The binding site on this LTD domain-containing protein from Streptosporangiaceae poses a problem of mixed chemistry. It consists mostly of loops, in which acidic, basic and aromatic side chains lie among exposed backbone groups. A binder must replace the water around the polar groups while also fitting against the rings. Here the binder is an antibody Fv, and each mutant is compared with the parent, the best design so far. All structures and binding outcomes are computational predictions, not measurements.

Target sequence: MFSRLLASAVVTSAVLVPFAQPAAAAAPSVQITRIYYDSPGTDTRSNTVINREYVTIKNTNRVNINIGGWVLVDRSNHRYVFRAGQIIGAGKSLTIRTGKGTNTSTTLYQGRGWYVWNNDKDTAYLRKSNGALADYCSYNSTRTSYKNC

Starting Fv: VH: EVQLQESGPSLVKPSQTLSLTCSVTGDSITSDHWSWIRKFPGNKLEYMGYIRSKRRSFYHPSLKSRISITRDTSKNQYYLQLNSVTTEDTATYYCASGSLEVWGAGTTVTVSS VL: DIVLTQSPATLSVTPGDSVSLSCRASQSVNEYLHWYQQKSHESPRLLIKYASTLQSGIPSRFSGSGSGTDFTLSINSVETEDFGMYFCQQDLDVPFTFGGGTKLEIK

Computed backbone of the complex, before any changes:
């Protein structure tokens, strides 16, 4: 909750200016809420172990958001693109797992046969389809396997 | 900008160990995972493996019994060791960032008596 | 292992020609297919990431298309600096693999 300070819209809100432009409400964002980056044990090709690595995002808005074409990406340009028409429901979360699986209403799969997230330091970026940054979350610890953002 | 530079011998005798160093500047090696790739005569590229931490390496299965990839965060370097080399290990060896976006210049290693 | 088969092995063209290079994967790699250029005495240079995303600093005459198993790198109006080797690479599944390459050479 406190990590949002850095993502604040400048000036929030409003900014600024005359009157009409920004106030329309800084739309509540889709936020990264957790990165689970260090699957237990040694790295193996096991899909079960690969799938313990994930990122969770949450729509904090009161309306559904179409996130088709949005991108989840790390510092090393390991990219996942949300498919066209992907919705994240008002107040709902989606979990994006690294490995293979069949997508459900709550869980999406990158389909990879190997790991993405560094186990000591990385950053997850969530970008809108136009490239604008929606959120990010960084971790720099080997003492834990996850970070709540 | 991230830059990578390989160093090590250009000639190694059969049955010996090939040891190469990759020096990384412009970023900390803790911020990415780091790869070794080699290119054989005839333009065949092989992804050899990477390191994310001292317990988190991937090695190509055909090399798994002979390869070791390690790092030294205080020197911002990572290393390749390939044991028991033969003439079939003659190649140009590259270090690269984990996404393979940034590559070193490559170092040619000949295995010959 | 996922085998990437590139064709043709050699492509001889005159500057100004437009060309397409093929990469076919032995099983689906989704969009996790990338294209590299390597000129003589240079290291590989990333051109296209994720099948179709042109990298910063790469001329717009390069483009990529495809998904799944069939991928194409296109060069519109080849320039003299474009001659060299072109490789595709997949990072969907380990071991990560490269194609055998296509040599683009002057006719």

Binder residues carry the prefix H: or L: for the heavy or light chain, and target residues have none. Numbering is sequential along each chain.

## Mutant 1: three heavy-chain loops

H:D27E, H:R52I and H:G98S come first. H:Asp27 forms a salt bridge with Arg75, and H:Gly98 grazes His78. H:Arg52 pairs with Asp43, rests on Tyr115 and hydrogen-bonds to the Trp117 backbone. The combination is predicted to weaken binding and is dropped. No reliable pose emerges, although isoleucine clearly cannot make arginine's polar contacts.

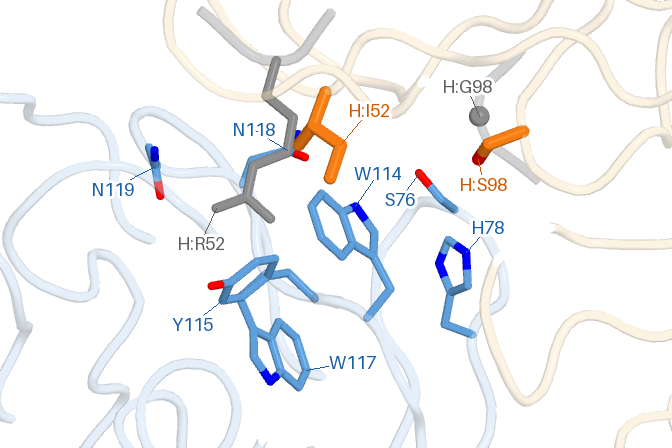
H:R52I and H:G98S near His78, Tyr115 and Trp117, with old side chains gray, new ones orange and target residues blue. In every panel, a dashed line is a polar contact in that particular model; the text counts only contacts that most of the models share.

## Mutant 2: an arginine and a tyrosine

H:R56L replaces an arginine that pairs with Asp38 and Asp43 and bonds to the Ser39 and Gly41 backbone. L:Y32F alters a tyrosine that bonds to the Gln110 backbone and lies against Arg112. Predicted binding weakens greatly, so the parent stays. The complex cannot be modelled confidently, but both changes remove polar groups that had partners, and either loss could matter.

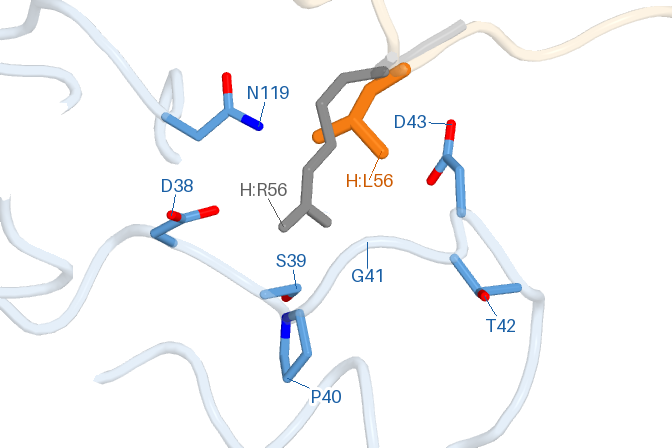
H:R56L beside the target loop from Asp38 to Asp43.

## Mutant 3: two lysines and a valine

H:R56K revisits the same arginine, alongside H:G98K at the glycine near His78 and L:L92V at a leucine whose backbone bonds to that of Gly113. Together they are predicted to strengthen binding greatly, and this mutant becomes the parent.

H:Lys56 forms a salt bridge with Glu53, lies against Tyr115, and hydrogen-bonds to Asn119 and the backbone of Tyr37 and Trp117. H:Lys98 only brushes Arg75 and Ser76, L:Val92 keeps the backbone bond, and H:Ser53 gains a bond to Asp120. Lysine's compact ammonium group probably suits the cluster of oxygens around Glu53, though its contribution is not isolated.

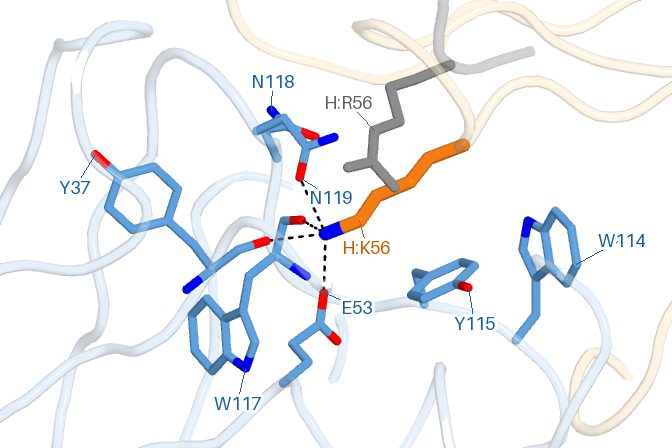
H:R56K among Tyr37, Glu53, Trp117 and Asn119.

## Mutant 4: two light-chain loops

L:Y50N replaces a tyrosine that lies along Arg79 and bonds to the Asn77 and Arg79 backbone. L:D93W replaces an aspartate that pairs with Lys100 and bonds to the Gly113 backbone. The pair is predicted to weaken binding sharply and is discarded. There is no dependable structure, but a bulky indole may be a poor substitute for the small polar partner of Lys100.

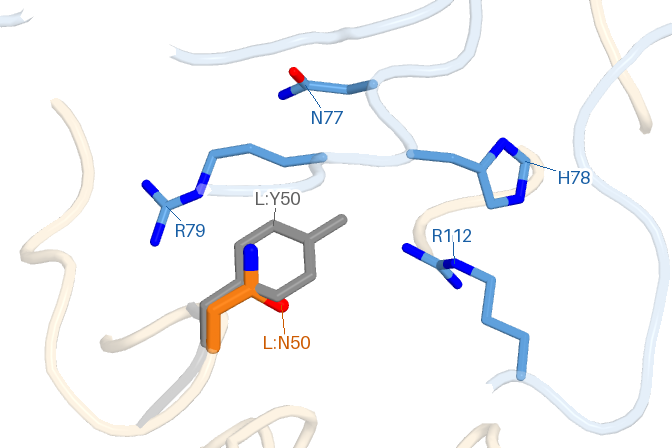
L:Y50N near Asn77 and Arg79, superimposed on the parent's pose.

## Mutant 5: charge and polarity

The changes are H:D32N, L:T53I and L:V94K. In the parent, H:Asp32 hydrogen-bonds to Ser76, L:Thr53 bonds to Arg79, and L:Val94 sits against Trp114. Much weaker binding is predicted, and none is kept. The pose is uncertain, but isoleucine lacks threonine's hydroxyl, and lysine brings charge to a nonpolar contact near Arg45, so either could be responsible.

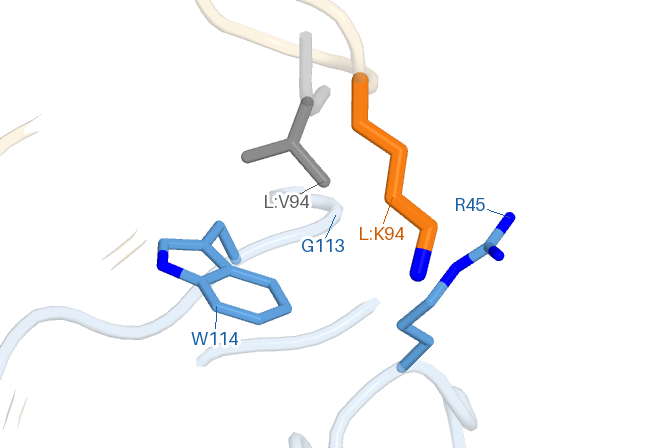
L:V94K near Arg45 and Trp114, overlaid on the parent's pose.

## Mutant 6: three nonpolar replacements

H:K54A removes a lysine that pairs with Asp38 and contacts Asn119. It comes with L:Y50I, at the tyrosine along Arg79, and L:V92M, at the backbone partner of Gly113. This mutant is predicted to weaken binding substantially and is set aside. Without a credible pose, the lost charge cannot be separated from the altered light-chain shapes.

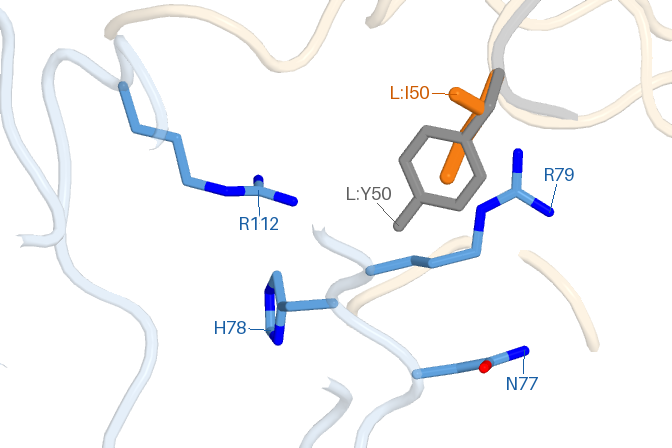
L:Y50I beside Asn77 and Arg79, placed in the parent's pose.

## Mutant 7: within CDR-H2

H:S53D, H:K54R and H:K56R alter one loop. H:Ser53 bonds to Asp120 and the Asn119 backbone, while H:Lys54 and H:Lys56 pair with Asp38 and Glu53, respectively. The prediction is weaker binding, and the parent stands.

H:Asp53 bonds to Asn119 but sits close to the like charge of Asp120. H:Arg54 loses Asp38 and merely skims Thr142, whereas H:Arg56 pairs with Asp43 and Glu53. Repulsion between the aspartates is a plausible cost, though the arginines may contribute.

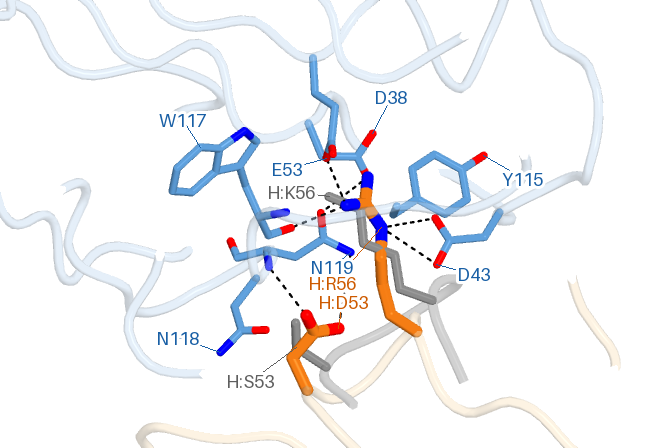
H:K56R and H:S53D with Asp43, Glu53, Asn118 and Asn119.

## Mutant 8: a histidine and two arginines

H:D32H, H:K54R and H:K98R change the partner of Ser76, the partner of Asp38, and a lysine loosely touching Arg75 and Ser76. Predicted binding is about the same, so the parent is retained. H:His32 keeps the Ser76 bond and H:Arg54 has no stable contact, while H:Arg98 reaches His78 and the Tyr115 backbone. Gains and losses may cancel.

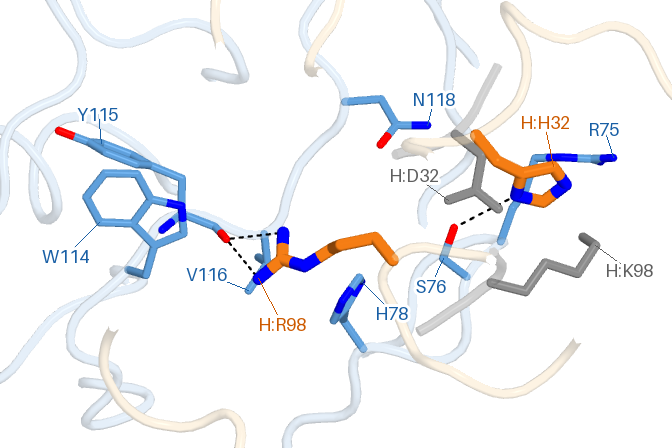
H:K98R and H:D32H near Ser76, His78 and Tyr115, with the parent overlaid on the mutant's pose.

## Mutant 9: within CDR-H1

H:T30Q and H:D32E lengthen a threonine at the fringe of Asp120 and the aspartate bonded to Ser76. They leave predicted binding essentially unchanged and are not adopted. H:Gln30 remains peripheral, and H:Glu32 gives up the Ser76 bond, which suggests that this bond is worth little.

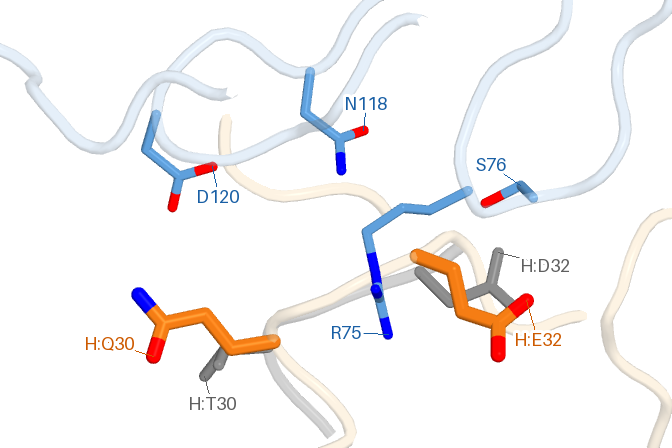
H:D32E and H:T30Q near Ser76, Asn118 and Asp120.

## Mutant 10: CDR-L1 and CDR-L2

L:N30Q, L:Y32W and L:Y50Q all replace residues that bond to the target's backbone: L:Asn30 at Gly111, L:Tyr32 at Gln110, and L:Tyr50 at Asn77 and Arg79. Binding is predicted to weaken markedly, leaving the parent in place. No trustworthy pose results. One possibility is that tryptophan cannot reproduce the fit of L:Tyr32 between Gln110 and Arg112.

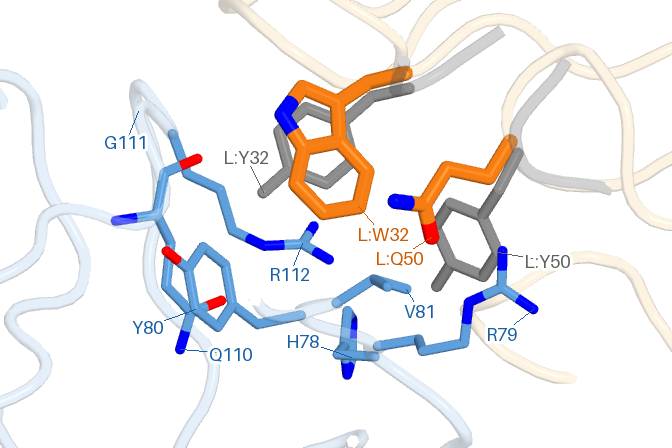
L:Y32W and L:Y50Q near Arg79, Gln110 and Arg112, superimposed on the parent's pose.

## Mutant 11: three aromatic replacements

L:K49W changes a framework lysine that grazes Asn77, while L:V92Y and L:D93Y change the residues holding Gly113 and Lys100. The set is predicted to weaken binding severely and is dropped. Its geometry is unresolved, but three large rings may crowd the interface, and tyrosine cannot form a salt bridge with Lys100.

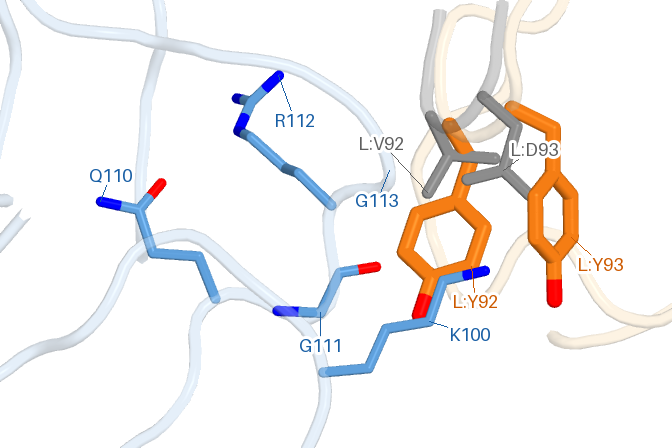
L:V92Y and L:D93Y near Lys100, Arg112 and Gly113, placed in the parent's pose.

## Mutant 12: one ring on each chain

H:F58N replaces a phenylalanine resting on Trp114, and L:Y50F removes the hydroxyl from the tyrosine along Arg79. Far weaker binding is predicted, and neither is carried forward. With no reliable pose, the cause could be a small amide where Trp114 had a nonpolar partner, the loss of the tyrosine's hydrogen bonds, or both.

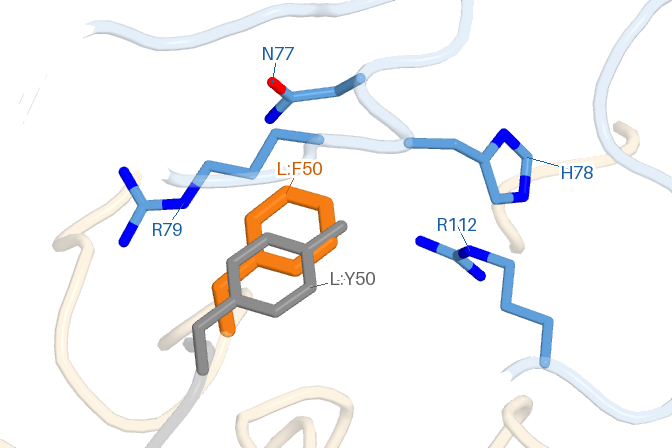
L:Y50F beside Asn77, His78 and Arg79.

## Mutant 13: the flanks of CDR-H2

H:R52Q replaces an arginine that in this parent bonds to Asn118 and the Tyr115 and Val116 backbone. H:F58L replaces the ring against Trp114. The pair is predicted to strengthen binding and defines the new parent.

H:Gln52 lies against Asn118 and H:Leu58 still meets Trp114, so a nonpolar side chain appears sufficient there without a ring. H:Ser53 loses its contacts with Asp120. These contacts do not readily explain the gain.

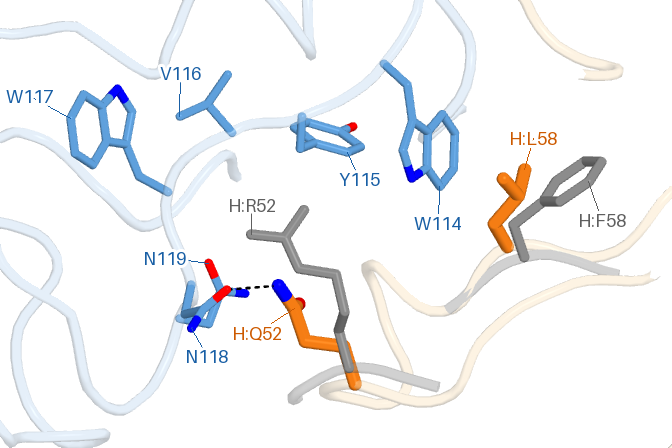
H:R52Q and H:F58L along the target segment from Trp114 to Asn119.

## Mutant 14: two bases and a glycine

H:Q52R restores arginine in place of the glutamine against Asn118. H:S53G removes a side chain that brushes Asn119, and L:E31K reverses a charge at the edge of Arg79 and Val81. Predicted binding weakens greatly, and the parent is kept. The model settles on no clear pose; glycine may loosen the loop, or lysine may be repelled by Arg79.

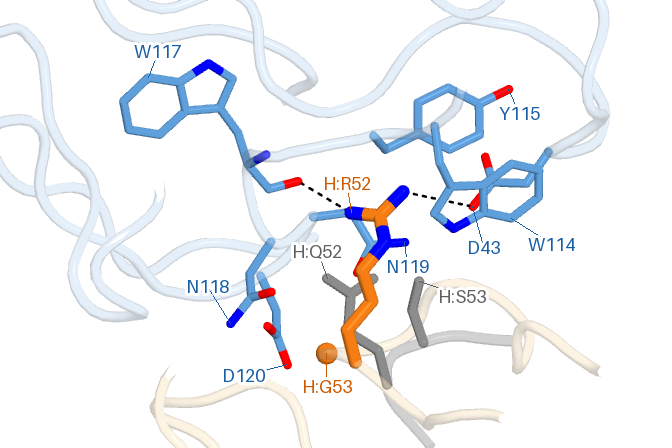
H:Q52R and H:S53G near Asp43, Asn118 and Asn119.

## Mutant 15: a leucine and a glutamine

H:Y50L replaces a tyrosine that both touches and hydrogen-bonds to Trp114. L:N30Q extends an asparagine now only lightly contacting Gln110 and Gly111. Little difference in binding is predicted, so the parent remains.

H:Leu50 still rests on Trp114, and L:Gln30 stays marginal. Elsewhere, H:Lys98 gains a bond to the Val116 backbone while H:Gln52 leaves Asn118. The hydrogen bond to Trp114 seems dispensable in this setting.

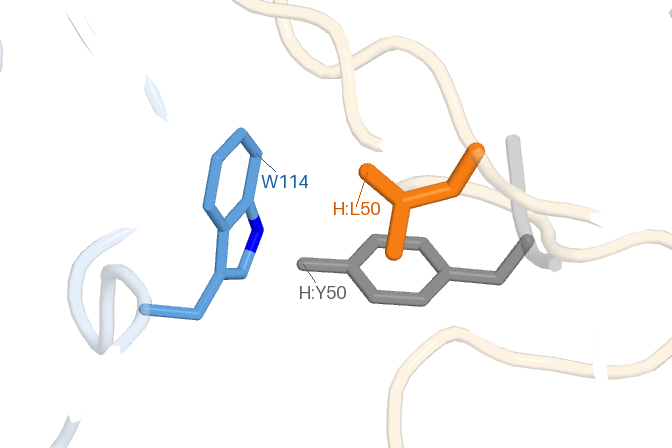
H:Y50L beside Trp114.

## Mutant 16: CDR-L2 and CDR-L3

L:Y50S, L:D93N and L:V94I change the tyrosine bonded to the Asn77 and Arg79 backbone, the aspartate paired with Lys100, and the valine on Trp114. They are predicted to strengthen binding, and all three enter the parent.

L:Ser50 still touches Arg79 without the backbone bonds, L:Asn93 hydrogen-bonds to Lys100, and L:Ile94 lies against Trp114. On the heavy chain, H:His33 gains a bond to Asp120, H:Lys98 bonds to Asn118, and H:Ser99 settles against Ser76. Meanwhile H:Asp32 loses its Ser76 bond and H:Tyr50 its packing with Trp114. A subtle reseating of the Fv may underlie the gain. L:Tyr50 is evidently replaceable, so earlier losses cannot simply be blamed on its removal.

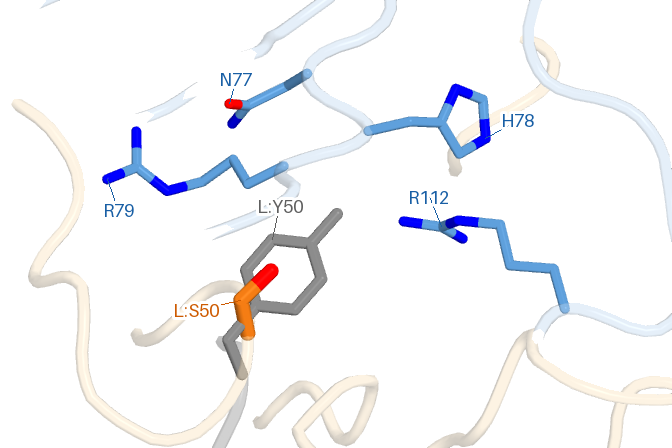
L:Y50S near Asn77, Arg79 and Arg112.

## Mutant 17: CDR-H2 and CDR-H3

H:Y50I replaces the tyrosine bonded to Trp114, and H:S99H replaces a serine that sits against Ser76 and bonds to its backbone. The two are predicted to weaken binding greatly and are discarded. No confident structure is available. Since H:Leu50 was tolerated, suspicion falls on histidine's bulk beside Ser76, although the branching of isoleucine could also matter.

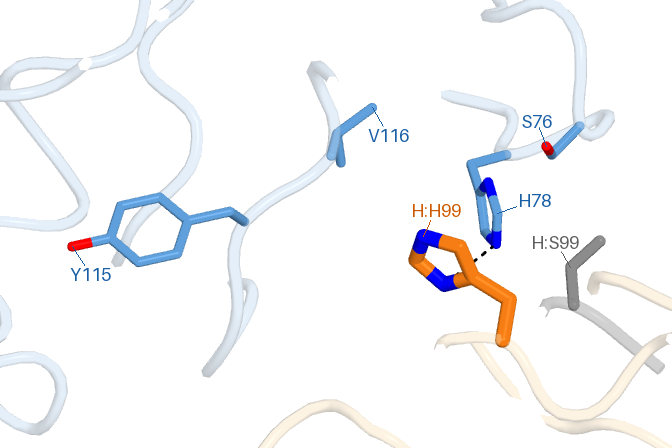
H:S99H near Ser76, His78 and Tyr115.

## What the site favors

The best design is mutant 16, which has a confidently modelled interface and is predicted to bind far more strongly than the starting Fv. It carries H:R52Q, H:R56K, H:F58L, H:G98K, L:Y50S, L:L92V, L:D93N and L:V94I.

Final Fv: VH: EVQLQESGPSLVKPSQTLSLTCSVTGDSITSDHWSWIRKFPGNKLEYMGYIQSKRKSLYHPSLKSRISITRDTSKNQYYLQLNSVTTEDTATYYCASKSLEVWGAGTTVTVSS VL: DIVLTQSPATLSVTPGDSVSLSCRASQSVNEYLHWYQQKSHESPRLLIKSASTLQSGIPSRFSGSGSGTDFTLSINSVETEDFGMYFCQQDVNIPFTFGGGTKLEIK

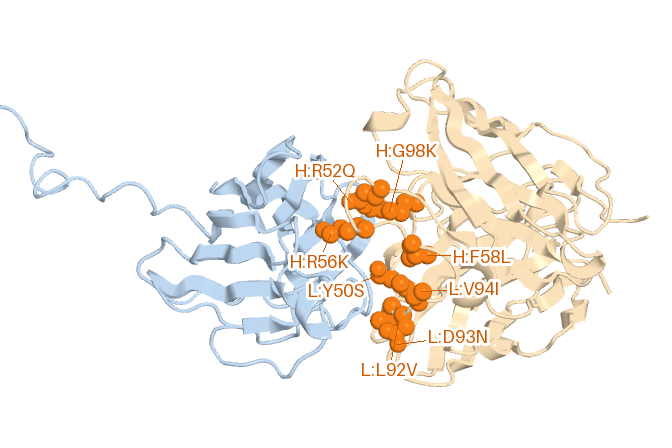
The final complex, with the target pale blue, the binder pale orange and side chains that differ from the start as orange spheres.

Because every mutant combines changes, preferences at single positions remain inferences. At the acidic patch, the predictions favor positive charge on CDR-H2: H:Lys56 reaches Glu53 and nearby backbone oxygens, while H:Lys54 and H:Arg55 pair with Asp38. Around Trp114 they favor nonpolar side chains, supplied by H:Leu58, L:Ile94 and L:Phe96.

Polar groups carry most of the remaining interface. H:His33, H:Gln52 and H:Lys98 engage the stretch from Asn118 to Asp120, while H:Ser99 and H:Glu101 hold Ser76 and Asn77. The small L:Ser50 and L:Thr53 meet Arg79, L:Tyr32 spans Gln110 and Arg112, and L:Asp91 pairs with Arg112. A neutral amide, L:Asn93, appears sufficient for Lys100.

The predictions argue against stripping charge from H:Lys54 or H:Lys56, placing an acid beside Asp120, or making H:Leu58 or L:Ile94 polar. They also favor keeping bulky rings out of the positions held by H:Ser99, L:Val92 and L:Asn93, where the binder closely approaches the target's loops.